Researcher: The target is an XRE family transcriptional regulator from Lachnospiraceae: MKKNPVALQTQDFALQLAKLREAREISACAMSYDLGHNRSYINGIELQKYLPSFTEFIEICNYLNATPNDLFLSASDSASLQVISPSKLLTVLLPLCDELTPRQVSYLYYLLRDFLP

The starting design is a 72-residue minibinder: MSIETLNKILLLAALIVAQFDDELIMAFEDGEEVETEKQERGKQAYELIKEGSKQTGIPVRNYIYVAQQILQ

This is the structural model for those sequences.
């Protein structure tokens, strides 16, 4: 029995599609229309609700100017990062905290603990 | 700020966005006008995820997908 040296997974495709699309600053809706589909087509693929047909997969690769391997391989560059001001993020998050349940607030506390003094 | 801390902050913003249905989330991505103050805050949370995603290298979609799994 031959052992496959690489185990490809469909969730890798959905995540890599989102990565390549966002890097090109194209919205999921715009890409859907550019490919001749309804506005939710790319959103559905990226949320893993369905897979494209083989023909559709080829069209996606051509649209992104990508090879099939690009859609299944996680290639990460050391990205140059800009520091986002914590005060700007908190300004948006604080007004929304009143809309959270106590359980969701507890998650916020655990997520923020390394950020707080 | 560490990338770990930034990821946590962006996930918090994504929890806010994940409370909306897919059509509204797509509207946030396209910059479309929204109807309520709650939706406007969701749109602002989306924009912060987008800005931070450029720093972390993690797609906006991934933050929102993880947040949706947390909220079920």
């Amino acid at each position: 029995m031959k052992k496959n040296p690489v185990a490809l997974q469909t969730q890798d495709f959905a995540l890599q599609l989102a990565k390549l699309r966002e890097a090109r600053e194209i919205s999921a809706c715009a890409m859907s229309y550019d490919l001749g589909h309804n506005r939710s087509y790319i959103n559905g693929i990226e949320l893993q609700k369905y897979l494209p047909s083989f023909t559709e997969f080829i069209e996606i690769c051509n649209y992104l100017n990508a090879t099939p391997n690009d859609l299944f391989l996680s290639a990460s560059d050391s990205a140059s990062l800009q520091v986002i001001s914590p005060s700007k993020l908190l300004t948006v998050l604080l007004p929304l905290c009143d809309e959270l349940t106590p359980r969701q607030v507890s998650y916020l506390y655990y997520l923020l603990r390394d950020f707080l003094p | 700020m560490s990338i770990e801390t930034l990821n946590k902050i962006l996930l918090l913003a994504a929890l806010i966005v994940a409370q909306f249905d897919d059509e509204l989330i797509m509207a946030f991505e396209d910059g479309e006008e929204v109807e309520t103050e709650k939706q406007e805050r969701g749109k602002q949370a989306y924009e912060l995820i987008k800005e931070g995603s450029k720093q972390t290298g993690i797609p906006v979609r991934n933050y929102i997908y993880v947040a949706q799994q947390i909220l079920q």

How does it sit?

Modeller: Every structure and binding verdict here is a computed prediction, not a measurement. The binder's second helix presents an acidic face: Asp22, Glu23 and Glu29 form salt bridges with the target's Lys49, Arg39 and Arg21, respectively. Binder Asp30 hydrogen-bonds to target Ser27, Met26 rests against target Ser40 and Asn43, and Glu32, in the following loop, also pairs with Arg39.

Around the start of the fourth helix, binder Pro59, Val60 and Arg61 meet the target helix bearing Ala18 and Glu22. In the first helix, Ile3 and Leu12 lie against target Leu81 and Leu112.

Researcher: What is the expected effect of giving the binder glutamine in place of Ile9 and tyrosine in place of Asp30?

Modeller: Binding is expected to diminish greatly. Ile9 grazed target Leu93 and Leu112, and Asp30 bonded to target Ser27, but this candidate has no reliable placement. Losing either the hydrophobic side chain or the hydrogen bond could be responsible. The starting design remains the incumbent, on which candidates are built until one beats it.

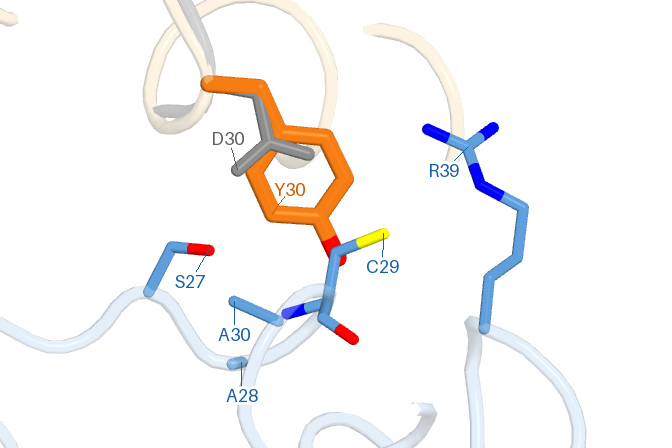
Tyrosine in place of Asp30, overlaid on the earlier pose near target Ser27 and Arg39, with the old side chain gray, the new orange and target residues blue. The close-ups each come from a single predicted structure, whose polar contacts are dashed; the text follows the consensus of the predictions, so the two can differ.

Researcher: Could serine in place of Asp22, proline in place of Asp30 and leucine in place of Lys54 cost some grip?

Modeller: Yes, the predicted grip loosens sharply, and no dependable pose emerges. The acids that engaged target Lys49 and Ser27 are gone, and proline may distort the second helix. Lys54 had no lasting contact, though its share cannot be separated.

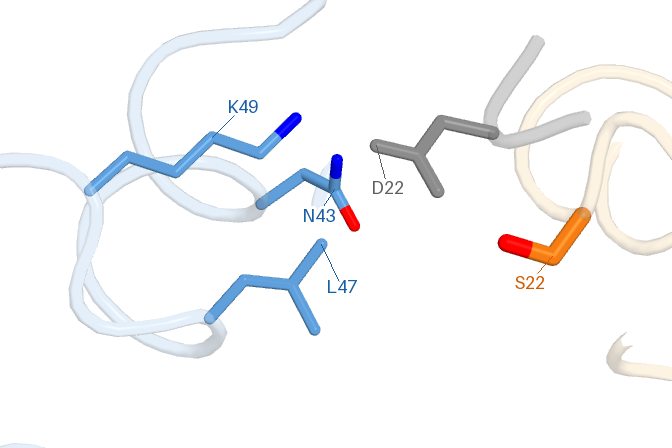
Serine in place of Asp22, overlaid on the earlier pose near target Asn43, Leu47 and Lys49.

Researcher: Does binding rise with asparagine in place of Glu29?

Modeller: No, predicted binding falls steeply. Glu29 paired with target Arg21, leaned on Ser27 and hydrogen-bonded to the Ala28 backbone. With the shorter, neutral asparagine, the binder's position becomes uncertain, suggesting that charge, reach or both matter here.

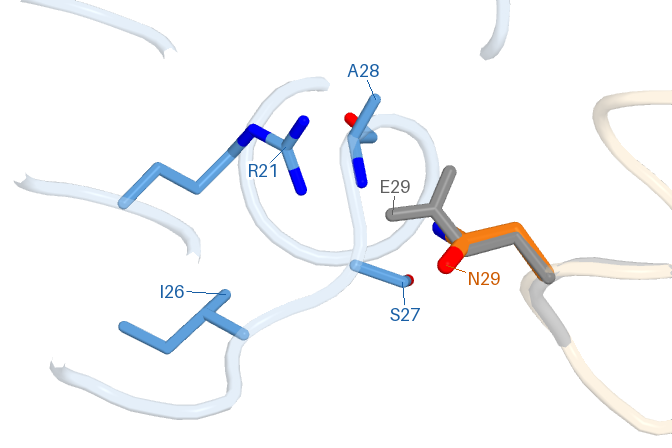
Asparagine in place of Glu29, overlaid on the earlier pose near target Arg21, Ser27 and Ala28.

Researcher: Is complex formation favoured by leucine in place of Ile9 and aspartate in place of Glu29?

Modeller: It is predicted to be disfavoured. Asp29 keeps the contacts with target Ser27 and Ala28 but loses the Arg21 salt bridge. The binder shifts, with Leu9 meeting target Leu108 and Thr5 meeting target Leu96. Aspartate probably supplies the charge without enough reach, although the leucine may contribute too.

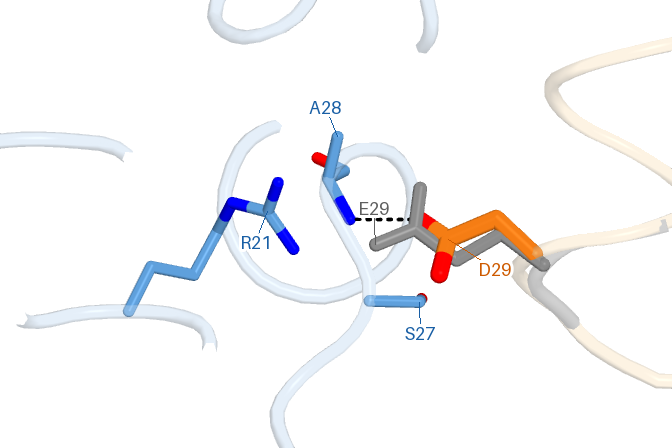
Aspartate in place of Glu29 near target Arg21, Ser27 and Ala28, with the old binder overlaid on the new pose.

Researcher: What should I expect from leucine in place of Ala13 and glutamate in place of Lys38?

Modeller: They are expected to enhance binding. Neither position touches the target consistently before or after, so the contacts do not explain the gain. Both substitutions carry forward in the new incumbent.

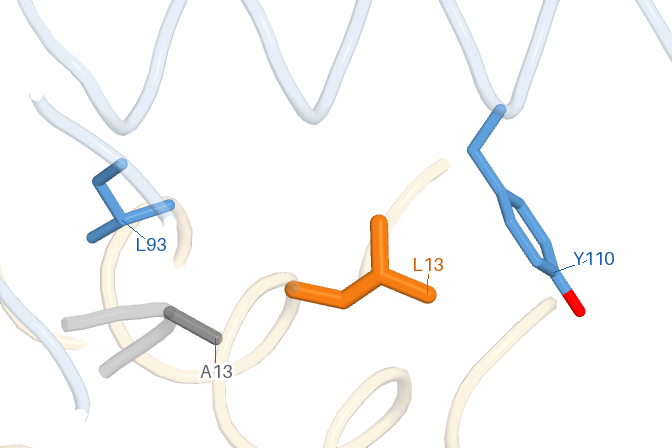
Leucine in place of Ala13, with target Leu93 and Tyr110.

Researcher: Could proline in place of Lys8 and isoleucine in place of Asn62 loosen the hold?

Modeller: Yes, the modelled hold is far looser. The pose shifts and position 8 loses its faint contact with target Ile84, while position 62 still lies against target Leu15. Proline may disrupt the first helix, or branched isoleucine may fit poorly.

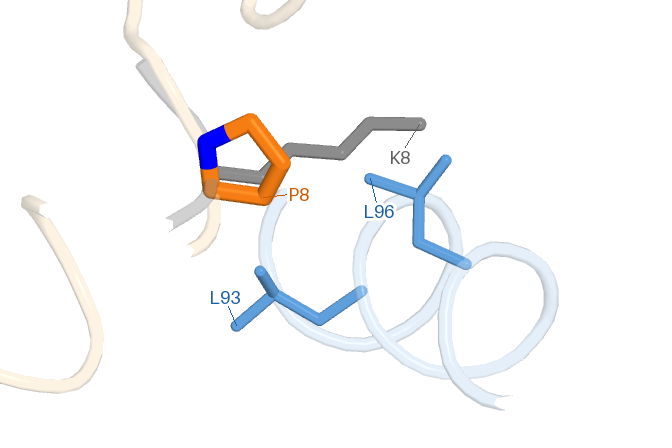
Proline in place of Lys8, with target Leu93 and Leu96 and the old binder overlaid on the new pose.

Researcher: Does binding rise with glutamate in place of Gln44, threonine in place of Val60 and methionine in place of Val66?

Modeller: No, computed binding drops a long way. Position 44 stops brushing target Tyr107 and Leu111. Thr60 keeps the backbone bond to target Glu22 but trades packing for another hydrogen bond. In the shifted pose, Met66 extends from target Leu81 to Gln82 and Val83. The added contacts evidently do not compensate, and no single culprit is clear.

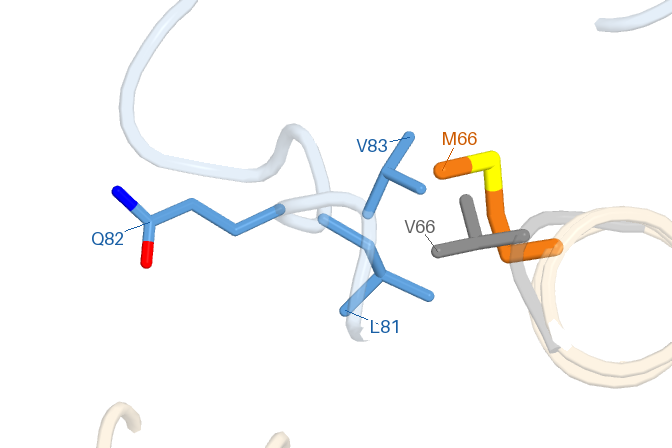
Methionine in place of Val66, with target Leu81, Gln82 and Val83.

Researcher: Does isoleucine in place of Leu48 favour or disfavour the complex?

Modeller: Neither; predicted formation is about the same. Both isomers only graze target Leu111. Contacts appear elsewhere, including binder Ile70 against target Pro86, without clear benefit, so the incumbent stays.

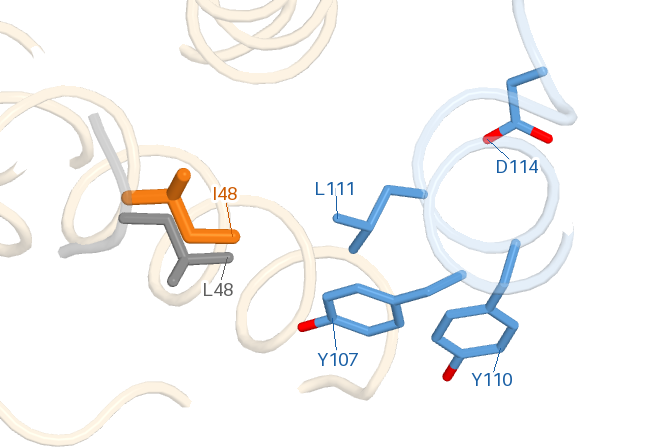
Isoleucine in place of Leu48, with target Tyr107, Tyr110 and Leu111.

Researcher: What is the expected effect of glutamine in place of Leu12 and tyrosine in place of Asp22?

Modeller: Binding is expected to diminish severely, with no trustworthy pose. In the incumbent, Leu12 sits against target Leu93 and Asp22 pairs with target Lys49. The candidate makes one site polar and strips the charge from the other, and either could hurt.

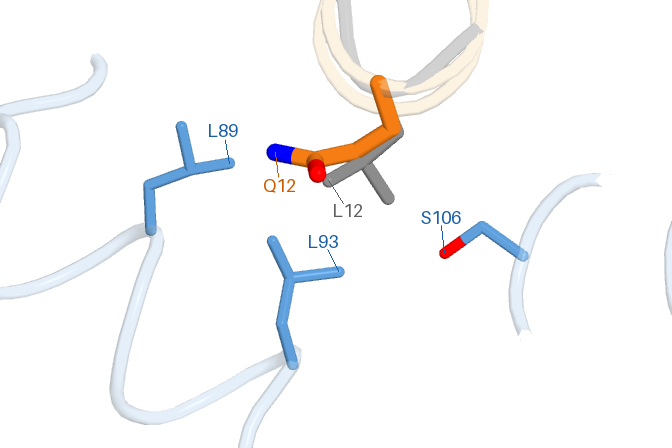
Glutamine in place of Leu12, overlaid on the earlier pose near target Leu89, Leu93 and Ser106.

Researcher: Could histidine in place of Asp22, alone, cost grip?

Modeller: Yes, the predicted grip loosens greatly. The salt bridge to target Lys49 disappears, the binder moves, and His22 merely skims target Asn43. Histidine, serine and tyrosine all lack a negative charge, which is probably what this position needs.

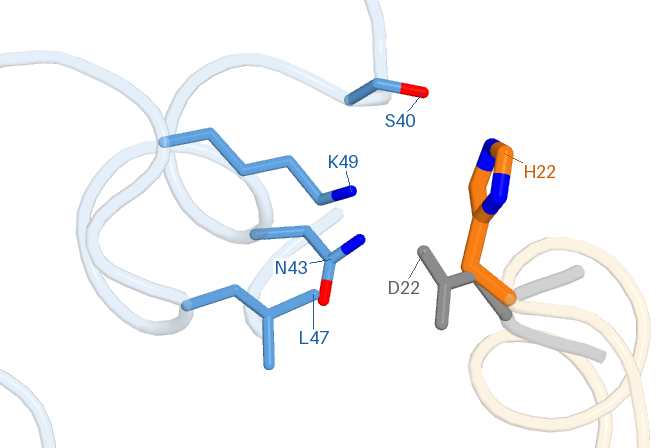
Histidine in place of Asp22, with target Asn43 and Lys49.

Researcher: Does binding rise with valine in place of Ile70?

Modeller: No, it is predicted to stay roughly flat. Ile70 had no regular partner, whereas Val70 meets target Val83 and Pro86, and binder Leu11 reaches target Leu81. This extra hydrophobic contact seems to add little, and the incumbent keeps isoleucine.

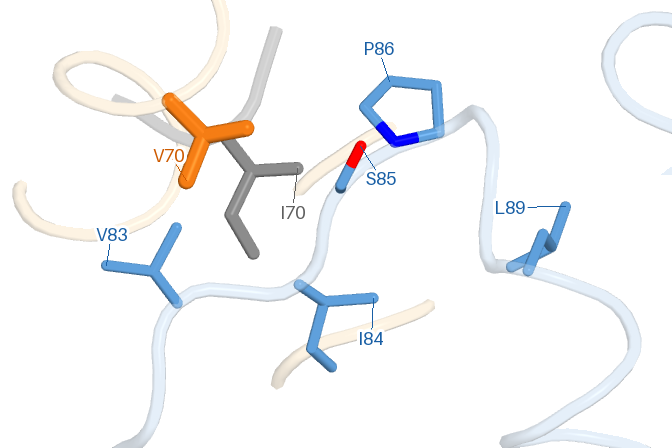
Valine in place of Ile70, with target Val83 and Pro86.

Researcher: Is the complex favoured by phenylalanine in place of Leu13?

Modeller: It is disfavoured in the prediction. Leu13 made no persistent contact, while the ring lies against target Leu108 and Leu111 in an altered pose. Accommodating its bulk may pull the binder from a better arrangement.

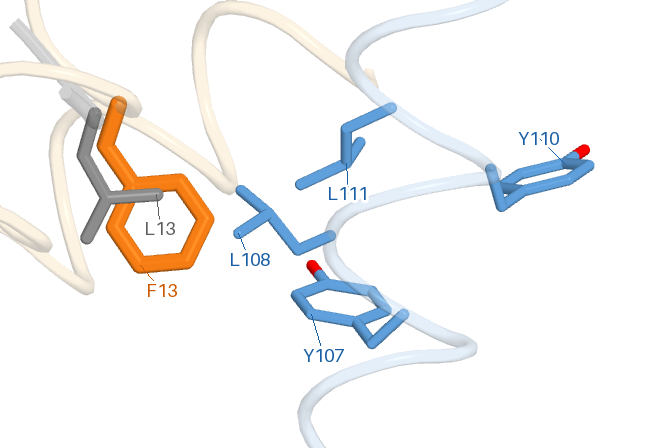
Phenylalanine in place of Leu13, with target Leu108 and Leu111.

Researcher: What should glycine in place of Asn62 do?

Modeller: It is expected to enhance binding. Asn62 pressed against target Leu15, whereas glycine only brushes Leu15 and Leu81. The binder resettles, with Asp22 gaining a hydrogen bond to target Asn43 and Arg61 packing against that same residue, although binder Glu29 approaches the like-charged target Glu22. Removing the side chain may let the binder seat better, consistent with the poor showing of the candidate carrying isoleucine here. Gly62 joins the incumbent.

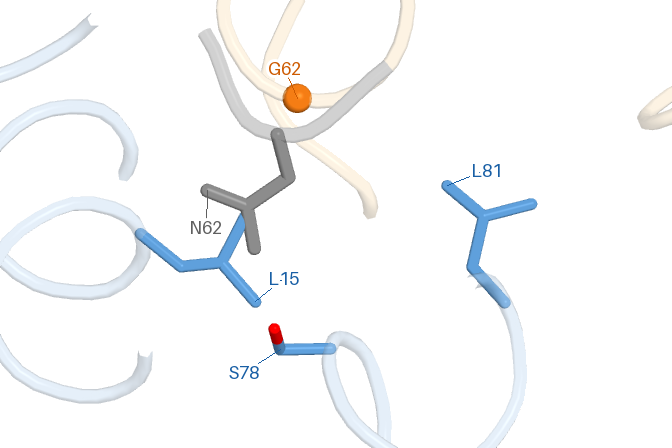
Glycine in place of Asn62, with target Leu15, Ser78 and Leu81.

Researcher: Could aspartate in place of Glu23 weaken the grip?

Modeller: No, the modelled grip stays much as before. Either acid forms the salt bridge with target Arg39, so length appears less important than at binder position 29. The incumbent retains glutamate.

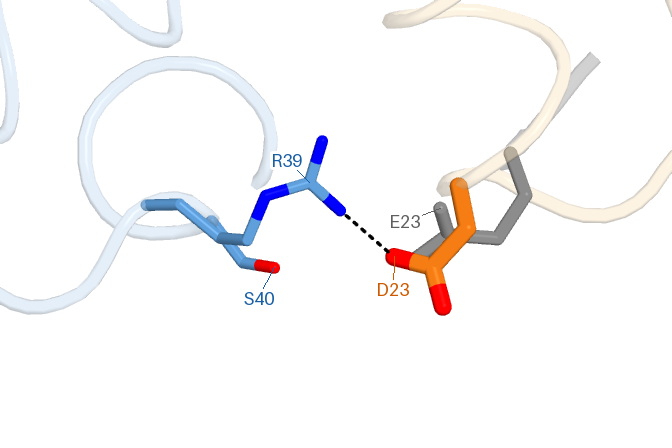
Aspartate in place of Glu23, with target Arg39 and Ser40.

Researcher: Does binding rise with phenylalanine in place of Ile16, tyrosine in place of Met26 and glutamine in place of Gly52?

Modeller: No, predicted binding falls heavily. Tyr26 keeps methionine's contacts with target Ser40 and Asn43 and adds Leu47. Phe16 newly grazes target Leu111 and Phe115, while position 52 stays unengaged. As the pose shifts, binder Asp30 gains bonds, but Glu29 leaves target Ser27 and Ala28, and Asp22 loses target Asn43. The combined bulk may displace the acidic helix.

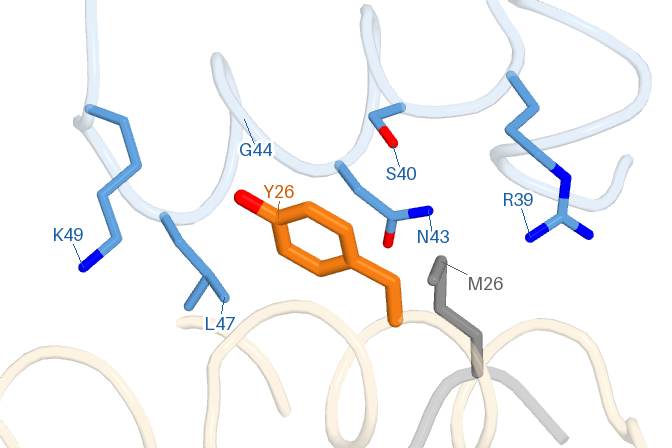
Tyrosine in place of Met26, with target Ser40, Asn43 and Leu47.

Researcher: Do leucine in place of Ile16 and isoleucine in place of Ala45 favour complex formation?

Modeller: They are predicted to disfavour it. Both positions, previously without stable contacts, now meet target Phe115, and Leu16 also meets target Leu112. However, the binder moves and its Arg61 comes off target Leu47, which may outweigh the new packing.

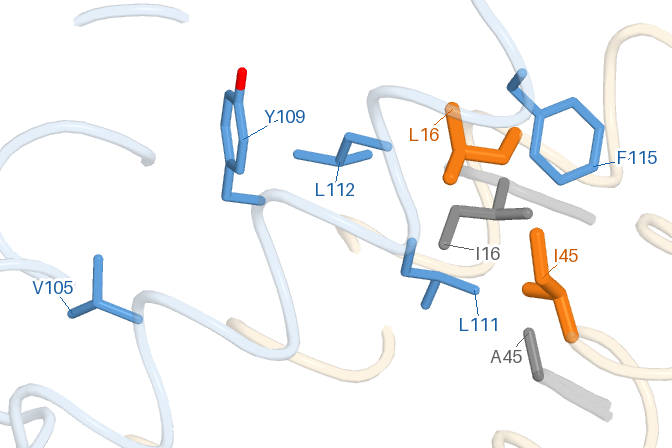
Leucine in place of Ile16 and isoleucine in place of Ala45, with target Leu112 and Phe115.

Researcher: What is expected from tryptophan in place of Leu48 and valine in place of Gln68?

Modeller: Binding is expected to diminish. Trp48, like the incumbent's leucine, finds no steady partner. Position 68 loses its light touch on target Leu47, and binder Arg61 loses Leu47 too as the pose changes. Uncovering that leucine is again a plausible cost.

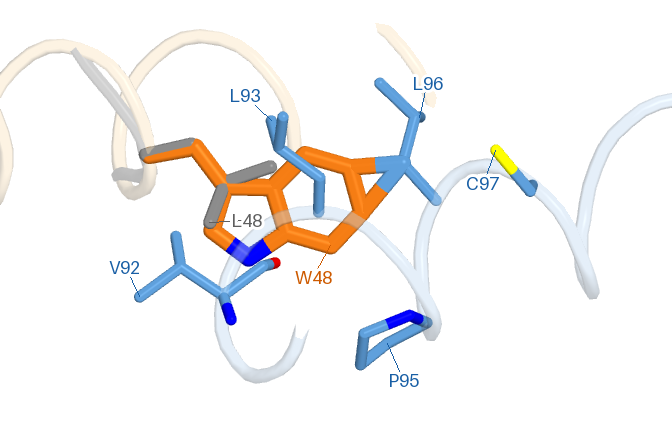
Tryptophan in place of Leu48, with target Val92, Leu93 and Leu96 and the old binder overlaid on the new pose.

Researcher: Could glutamate in place of Gln39, phenylalanine in place of Tyr46 and valine in place of Glu51 cost the binder grip?

Modeller: No, the predicted grip tightens. None of these positions holds a target contact before or after, and in the shifted pose binder Arg61 stops packing against target Ala18 and Asn43. The contacts leave the gain unexplained, and all three substitutions enter the incumbent together.

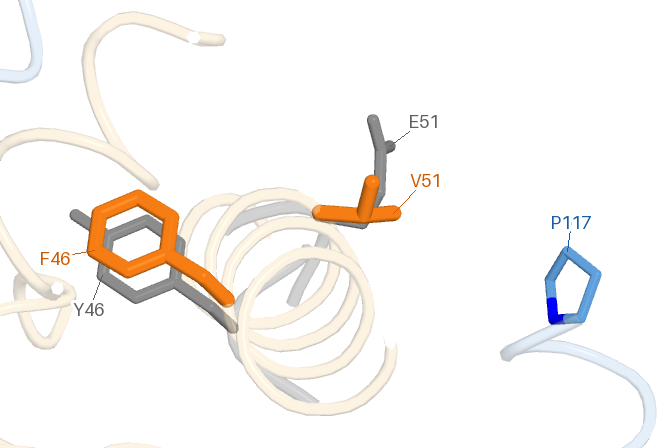
Valine in place of Glu51 and phenylalanine in place of Tyr46, with target Pro117.

Researcher: Does binding rise with glutamine in place of Met26, valine in place of Leu48 and aspartate in place of Tyr65?

Modeller: No, computed binding falls sharply. Tyr65 covered target Leu47 and Gln48, and aspartate engages neither. Gln26 gives up target Ser40 but hydrogen-bonds to Asn43 and the Arg39 backbone, while Val48 skims target Tyr107. The binder shifts, breaking its bonds from Asp22 to target Asn43 and from Glu29 to target Ala28. Losing the aromatic ring may matter, but that change is not isolated.

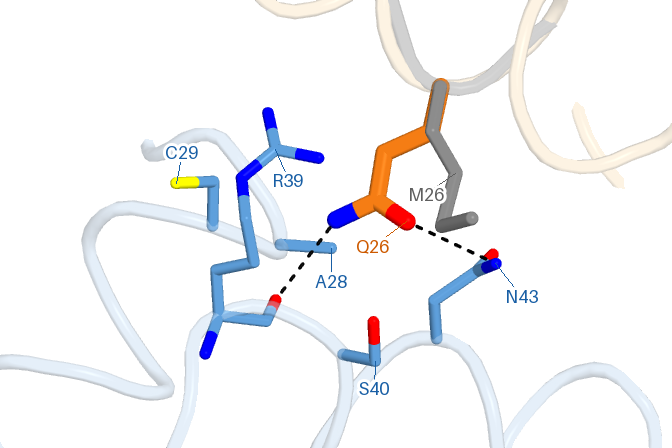
Glutamine in place of Met26 near target Arg39, Ser40 and Asn43, with the old binder overlaid on the new pose.

Researcher: Which design comes out best?

Modeller: The one carrying Leu13, Glu38, Glu39, Phe46, Val51 and Gly62, which has a confidently modelled interface and is predicted to bind far better than the start: MSIETLNKILLLLALIVAQFDDELIMAFEDGEEVETEEEERGKQAFELIKVGSKQTGIPVRGYIYVAQQILQ

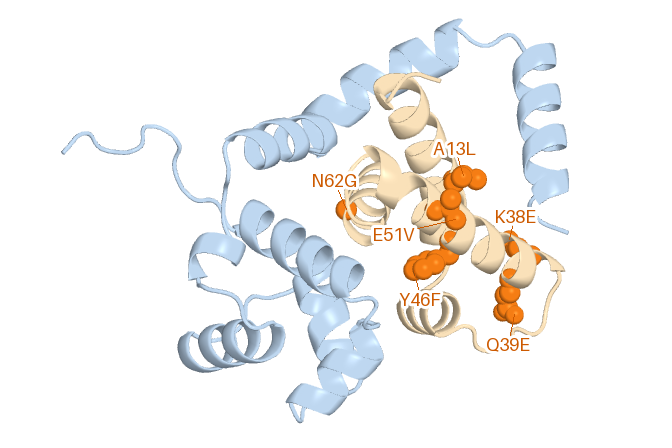
The whole final complex, with the target pale blue, the binder pale orange and side chains that differ from the start as orange spheres.

Researcher: What does this target want from a binder?

Modeller: The predictions favour an acidic second helix, most clearly Asp22 facing target Lys49 and a full-length glutamate at 29 reaching target Arg21. Either acid serves at 23, beside target Arg39. Binder Met26, Asp30 and Glu32 complete that face, though none is varied alone.

Around the fourth helix, the favoured design keeps Pro59 against target Ala18, the backbones of Val60 and Arg61 bonded to target Glu22, and the hydrocarbon surfaces of Arg61, Ile64 and Tyr65 over target Leu47. Glycine at 62 is the only gain traceable to a single substitution; the others come in groups without steady contacts.

The predictions argue against neutralising binder positions 22 or 29, against phenylalanine at 13 and, less certainly, against helical prolines or uncovering target Leu47. Extra hydrophobic contact along the target's Leu108 to Phe115 stretch repeatedly accompanies a shifted pose and weaker predicted binding, so it should not come at the expense of the existing anchors.